# Replacements in a minibinder against the Tdi1 immunity protein domain

The target is a T6SS immunity protein Tdi1 C-terminal domain-containing protein from Gammaproteobacteria, possibly a single domain of it: MFLIHPSKEEINDGLEAWGWLDFSGKEPFAVTAFGDVFFDANDGVYFLDKVSGELEPVCDTKKQLEEILNSADGQDHFLMSELVLLAREHGLILGYGECYEFKILPMLNGEMVFDNLQKMDFKVSLHIAGQIIGQVKDFPEGTQIEEVKLGNS

The starting design is a 65-residue helical minibinder: MKRRTRKIKNDEKFLKSFSSEEAIIYVRYYLKQVLRLFSSNDNERIKKLTEEFFRFLLTIITRKN

The site on the target includes a helical stretch from Lys123 to Val136, followed by a loop bearing Phe139 and Glu141. Alongside lie strand residues such as Glu101, Phe102 and Met120, a loop running from Lys103 to Gly110, and an N-terminal helix carrying Asp13 and Glu16.

Every structure and outcome here is a computed prediction, with no experiment to confirm it. Each step is built on the running best and compared with it. At first that is the starting design, which the calculation cannot place reliably on the target.

## Step 1: S40N

S40N leaves the prediction essentially unchanged. One small polar side chain replaces another on the binder's second helix, and neither version has a dependable placement. The starting design remains the running best.

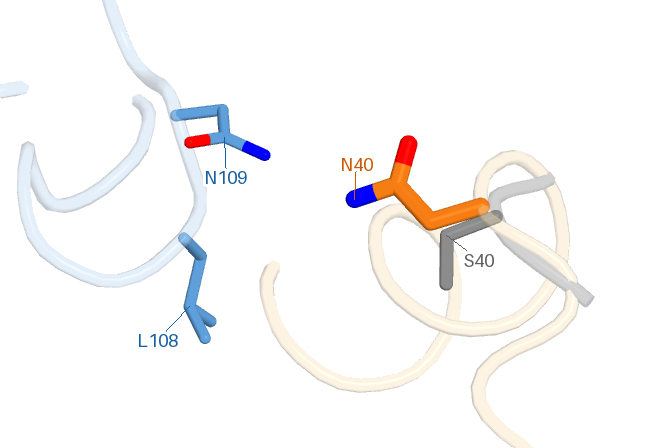
S40N near target Leu108 and Asn109, with the old side chain in gray, the new one in orange and target residues in blue. These views use one predicted model apiece and draw its polar contacts as dashes; some don't hold up in repeat predictions, and the text doesn't count them.

## Step 2: Y26L

Y26L is disfavored by the calculation. Leucine keeps this second-helix position hydrophobic but gives up the ring and hydroxyl. The binder's placement is uncertain either way, so no particular contact can be blamed, and Tyr26 stays.

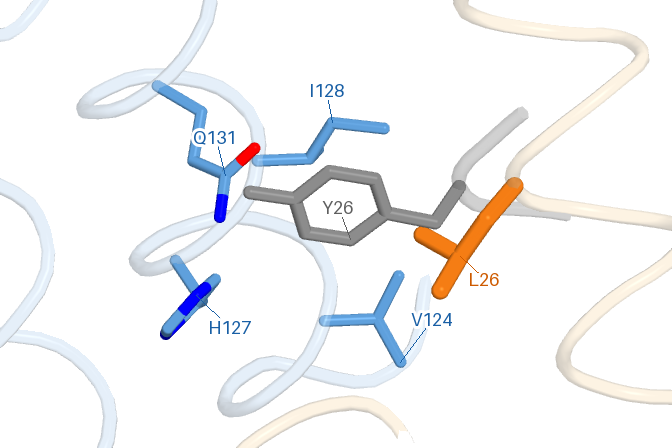
Y26L with target Val124, His127, Ile128 and Gln131.

## Step 3: R3S and T5F

Together, R3S and T5F are predicted to destabilize the complex. They remove a positive charge and add an aromatic ring near the binder's N-terminus. With no trustworthy geometry, contacts cannot explain the result, and both are dropped.

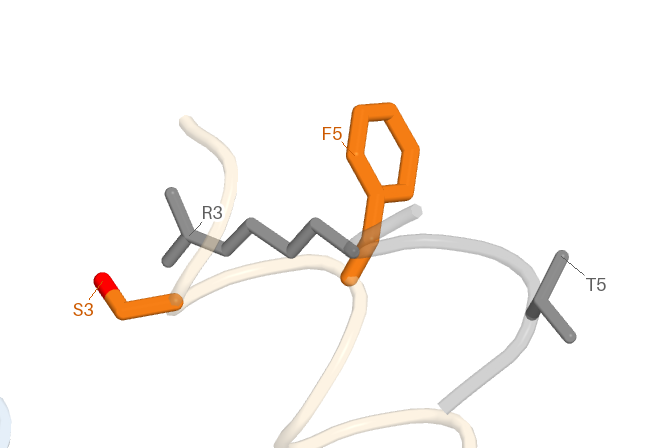
R3S and T5F, with the old binder laid onto the new pose and no target residue near enough to draw.

## Step 4: R45Q

The calculation disfavors R45Q. A long cationic side chain on the binder's third helix becomes shorter and neutral. Charge or reach could matter, but the docking is still too uncertain to say. Arg45 is retained.

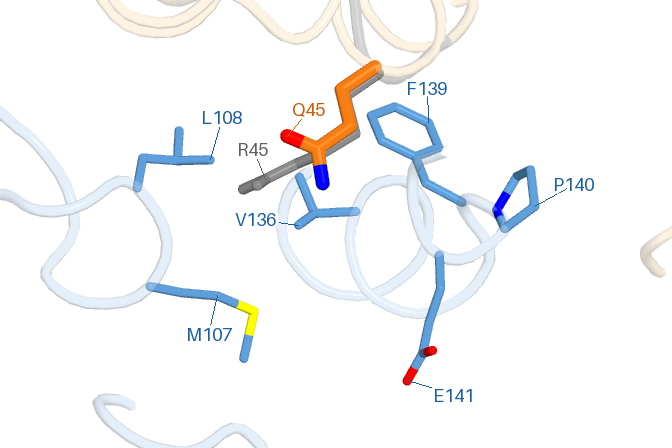
R45Q beside target Met107, Leu108, Val136 and Phe139 to Glu141.

## Step 5: Q33F and N43L

Q33F with N43L is predicted to be destabilizing. Polar amides in the binder's second helix and the following loop become hydrophobic groups, and the binder still finds no settled position. The cause is unresolved, and neither replacement is kept.

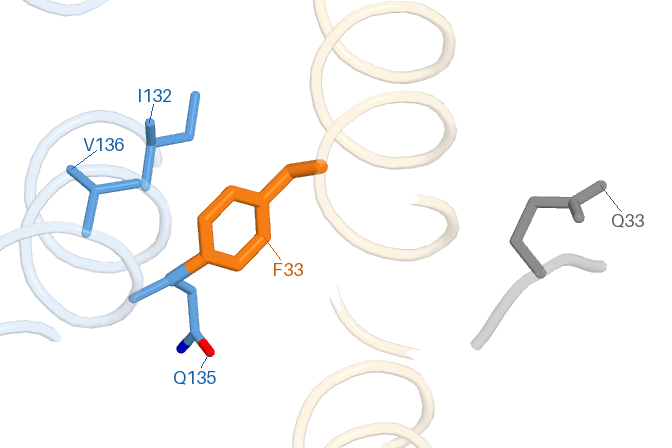
Q33F with target Ile132, Gln135 and Val136, the old binder laid onto the new pose.

## Step 6: E44D

E44D makes no appreciable difference to the prediction. The shorter acid on the binder's third helix does lie against target Phe139 and Ile145, whereas Glu44 has no reliable placement. A carboxylate is a poor match for such nonpolar neighbors, which may be why nothing is gained. The running best is unchanged.

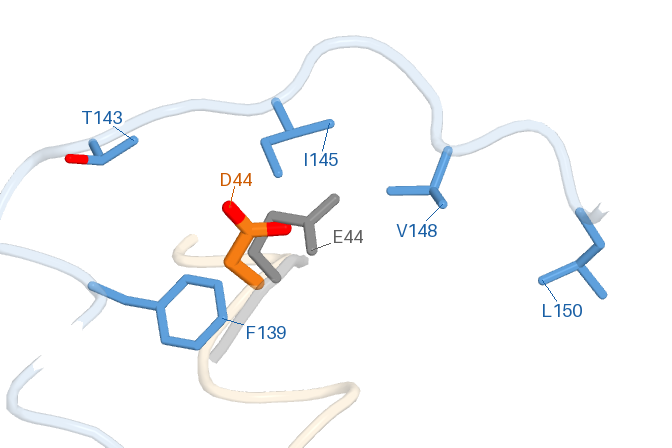
E44D among target Phe139, Thr143, Ile145, Val148 and Leu150.

## Step 7: F18L and N41R

F18L and N41R together are strongly favored by the calculation, and the binder now has a defined position. Both sit in binder loops, at opposite ends of the second helix. Leu18 only grazes target Lys123 and Val124, and Arg41 just brushes target Glu141.

An arginine near a glutamate is chemically sensible, but such light contacts hardly explain so large a change, and neither replacement is tested alone. Both enter the running best.

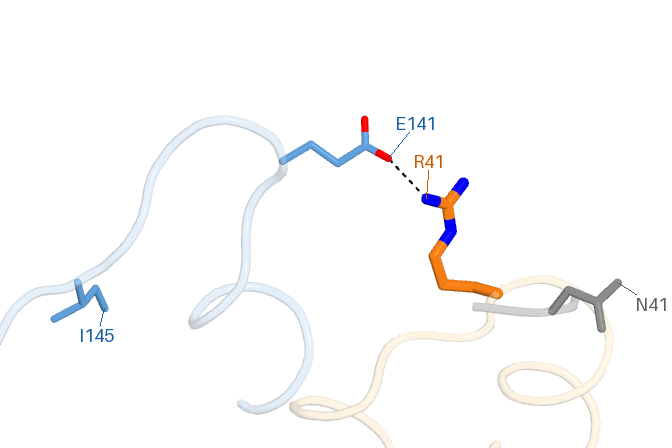
N41R with target Glu141 and Ile145.

## Step 8: Y29F and K32R

Combining Y29F with K32R is predicted to destabilize the complex severely. On the second helix, binder Tyr29 rests against target Glu101, Lys103, Leu105, Met120 and Ile128 and hydrogen-bonds to the backbone of Phe102. Phe29 keeps much of the packing but lacks the hydroxyl for that bond. Binder Arg32 retains the lysine's contact with target Ile104, adds Lys103 and hydrogen-bonds to Gln118.

The binder shifts, making some new contacts but losing the bond from its Lys7 to target Gln131 and the contact of its Tyr26 with target His127. The missing hydroxyl is a plausible cause, though not an isolated one. The pair is discarded.

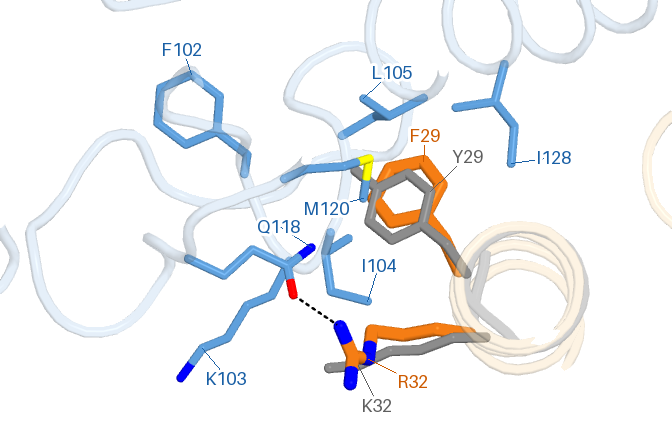
Y29F and K32R with target Phe102 to Leu105, Gln118, Met120 and Ile128.

## Step 9: L37I

L37I is predicted to stabilize the complex. Binder Leu37, late in the second helix, contacts target Leu108. Isoleucine keeps that contact and also reaches Val136, while binder Glu22 comes to lie against target Val124. The two side chains are isomers, so the gain probably reflects a better shape for this hydrophobic patch. Ile37 joins the running best.

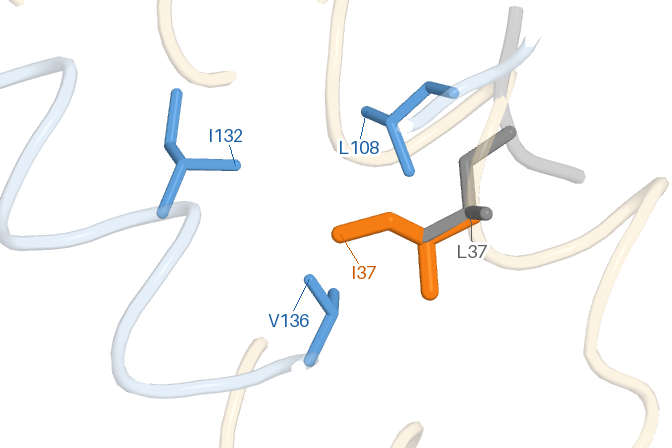
L37I among target Leu108, Ile132 and Val136.

## Step 10: I25E and Y29F

The calculation strongly disfavors I25E with Y29F. Binder Ile25 sits against target Met120. Glu25 keeps that contact and hydrogen-bonds to the backbone of target Asp121, but it brings a negative charge next to a methionine and an acid. Binder Phe29 again lacks the bond to the target's Phe102 backbone, and it loses Ile132 too.

The binder moves. New contacts form at target Gln131 and Gln135, but binder Ile37 leaves its hydrophobic patch and Lys7 loses its bond. Two large setbacks now share Y29F, which suggests that the hydroxyl helps fix the helix in place, although Glu25 may contribute here. Neither is carried forward.

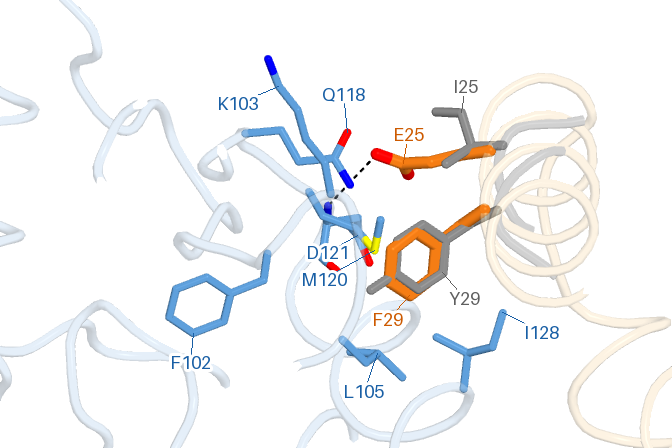
I25E and Y29F with target Phe102, Lys103, Leu105, Met120, Asp121 and Ile128.

## Step 11: S17K and K32R

S17K plus K32R is favored by the calculation. Ser17, on the binder's first helix, has no persistent partner, whereas the longer, cationic Lys17 forms a salt bridge with target Asp13. Binder Arg32 lies along target Lys103 and Ile104, where lysine contacts only Ile104.

Either could supply the gain, and both go into the running best. The result also shows that Arg32 can be accommodated, pointing further toward Y29F as the problem in step 8.

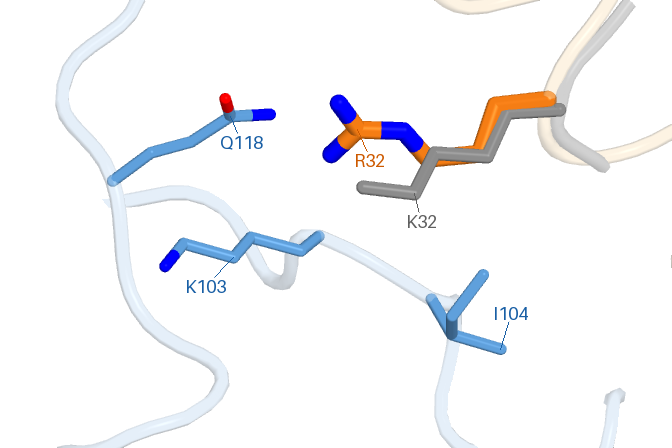
K32R with target Lys103, Ile104 and Gln118.

## Step 12: R4F

R4F is predicted to be strongly destabilizing. Neither side chain at this first-helix position makes a lasting contact with the target. The losses occur elsewhere: binder Lys7, Glu22 and Tyr30 give up contacts with target Gln131, Val124 and Gln135, respectively. Local contacts do not explain this, although removing positive charge opposite an acidic target could play a part. Arg4 stays.

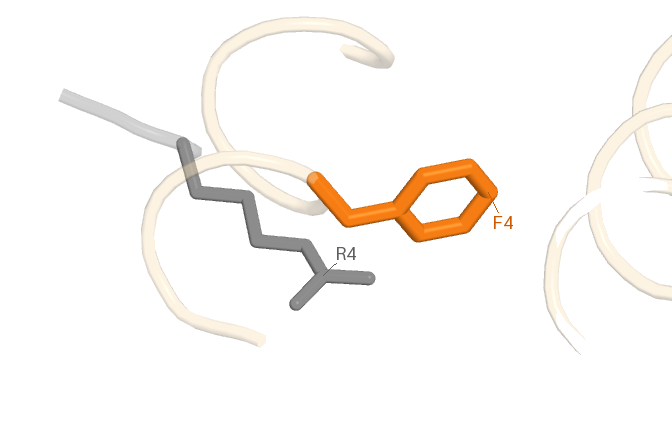
R4F, with the old binder laid onto the new pose and no target residue within drawing range.

## Step 13: R32L and S39P

R32L with S39P is heavily disfavored, and the calculation can no longer place the binder reliably. Leucine replaces the long binder arginine that lies along target Lys103 and Ile104. Binder Ser39 has no steady partner, but proline lacks a backbone NH and could distort the end of the second helix. Either might be responsible, and both are rejected.

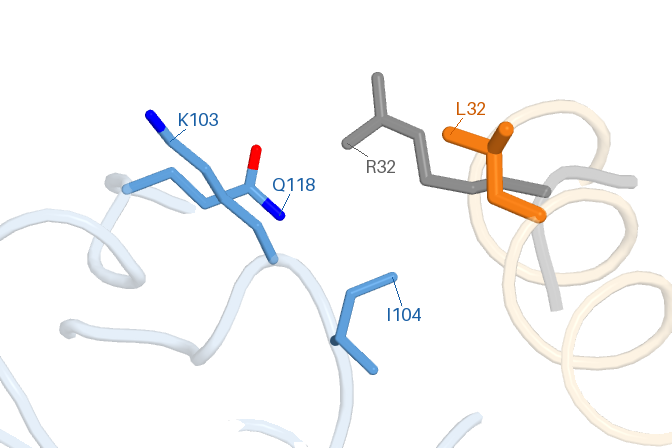
R32L with target Lys103, Ile104 and Gln118.

## Step 14: R36Q and R45N

The pair R36Q and R45N is predicted to destabilize the complex greatly. Binder Arg36 stretches along target Ile104, Leu108 and Asn109, hydrogen-bonding to the backbone of the latter two. The shorter Gln36 keeps its hold on Ile104 and Leu108 but loses Asn109 altogether. Binder Asn45 no longer makes the arginine's contact with target Phe139.

Elsewhere, binder Asp11 trades its bond with target His127 for one with Gln131, and Glu22 and Tyr30 lose contacts. Lost reach and charge are likely explanations, consistent with step 4, but the blame cannot be divided. Both arginines remain.

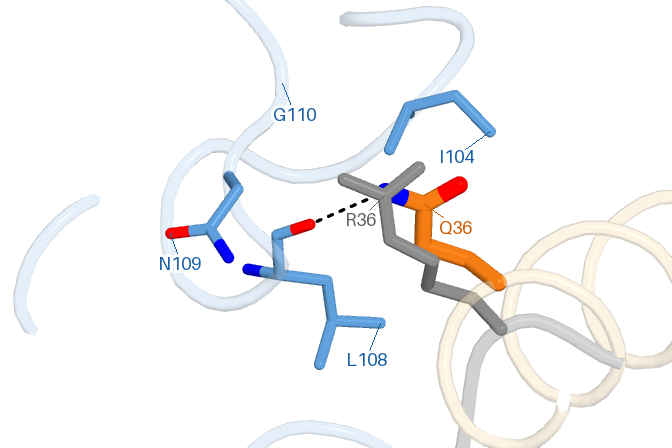
R36Q with target Ile104, Leu108, Asn109 and Gly110.

## Step 15: R4F and T5F

R4F together with T5F is strongly disfavored by the calculation. Neither original binder residue holds a steady target contact, yet with adjacent phenylalanines the placement becomes unreliable. Contacts offer no explanation, and since R4F alone is already costly, little can be concluded about T5F. The running best stands.

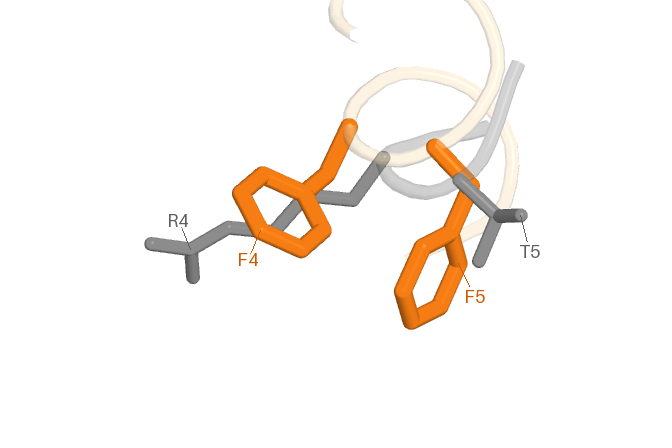
R4F and T5F, with the variant laid onto the earlier design's pose and no target residue close enough to show.

## Step 16: R6V

R6V is predicted to destabilize the complex substantially. Binder Arg6 has no regular partner, while Val6 settles against target Phe139 and Ile145 and forms backbone-to-backbone hydrogen bonds with Glu147 and Lys149. Binder Arg4 and Thr5 also gain contacts in that region.

However, the binder shifts, and its Lys7, Glu22 and Tyr30 lose contacts with target Gln131, Val124 and Ile128, respectively. The new N-terminal attachment apparently fails to compensate for disturbing the main interface. Arg6 is kept.

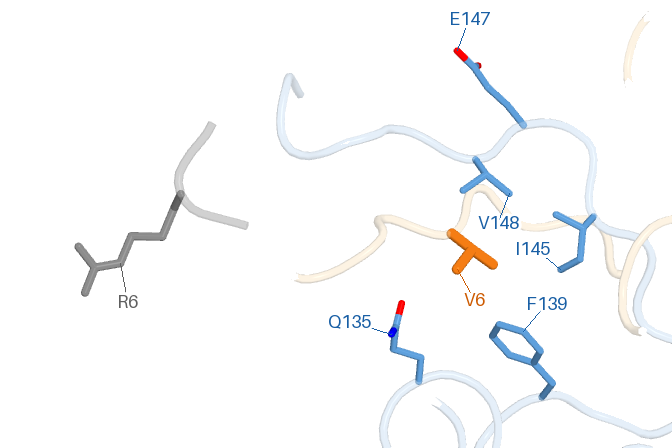
R6V with target Gln135, Phe139, Ile145, Glu147 and Val148, the old binder laid onto the new pose.

## The resulting design

The best design overall comes from step 11 and carries S17K, F18L, K32R, L37I and N41R: MKRRTRKIKNDEKFLKKLSSEEAIIYVRYYLRQVLRIFSSRDNERIKKLTEEFFRFLLTIITRKN

It is strongly favored over the start by the calculation, and its interface is predicted with confidence.

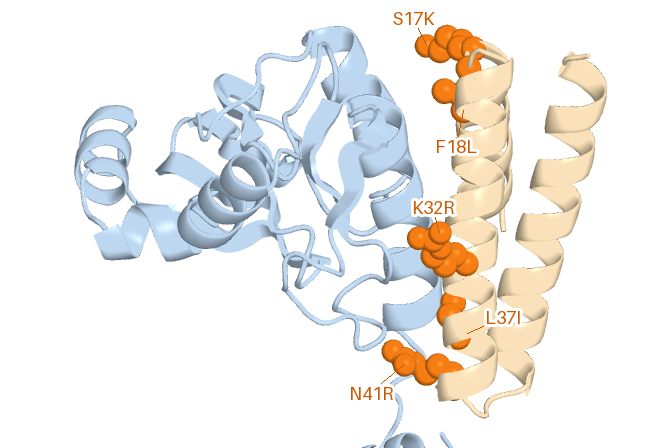
The whole complex, with the target in pale blue, the binder in pale orange and side chains that differ from the start as orange spheres.

## What this target wants from a binder

The predictions favor a second helix that combines hydrophobic packing with hydrogen bonding. Binder Tyr26, Tyr29 and Tyr30 all contact target Ile128 while bonding to His127, the Phe102 backbone and Gln135, respectively. Nonpolar binder Ile25 meets target Met120, and Ile37 suits the Leu108 and Val136 patch better than leucine does.

The target's loops are modelled to take long polar side chains. Binder Gln33 bonds to the backbone of Lys103 and Leu105, Arg36 to that of Leu108 and Asn109, and Arg41 to that of Met107 and Phe139. Binder Arg32 lies along target Lys103 and Ile104, while Arg45 and Ile46 cover Phe139. From the first helix, Lys7, Asp11 and Lys17 pair with target Gln131, His127 and Asp13. Many of these roles rest on the modelled structure or on paired replacements.

The calculation disfavors designs that remove the Tyr26 ring or Tyr29 hydroxyl, or that shorten the interface arginines. An acid at binder position 25 and proline at 39 are also suspect, though neither is tested alone. Finally, the predictions favor keeping Arg4 and Arg6: neither holds the target steadily, yet a hydrophobic replacement at either is predicted to be very costly.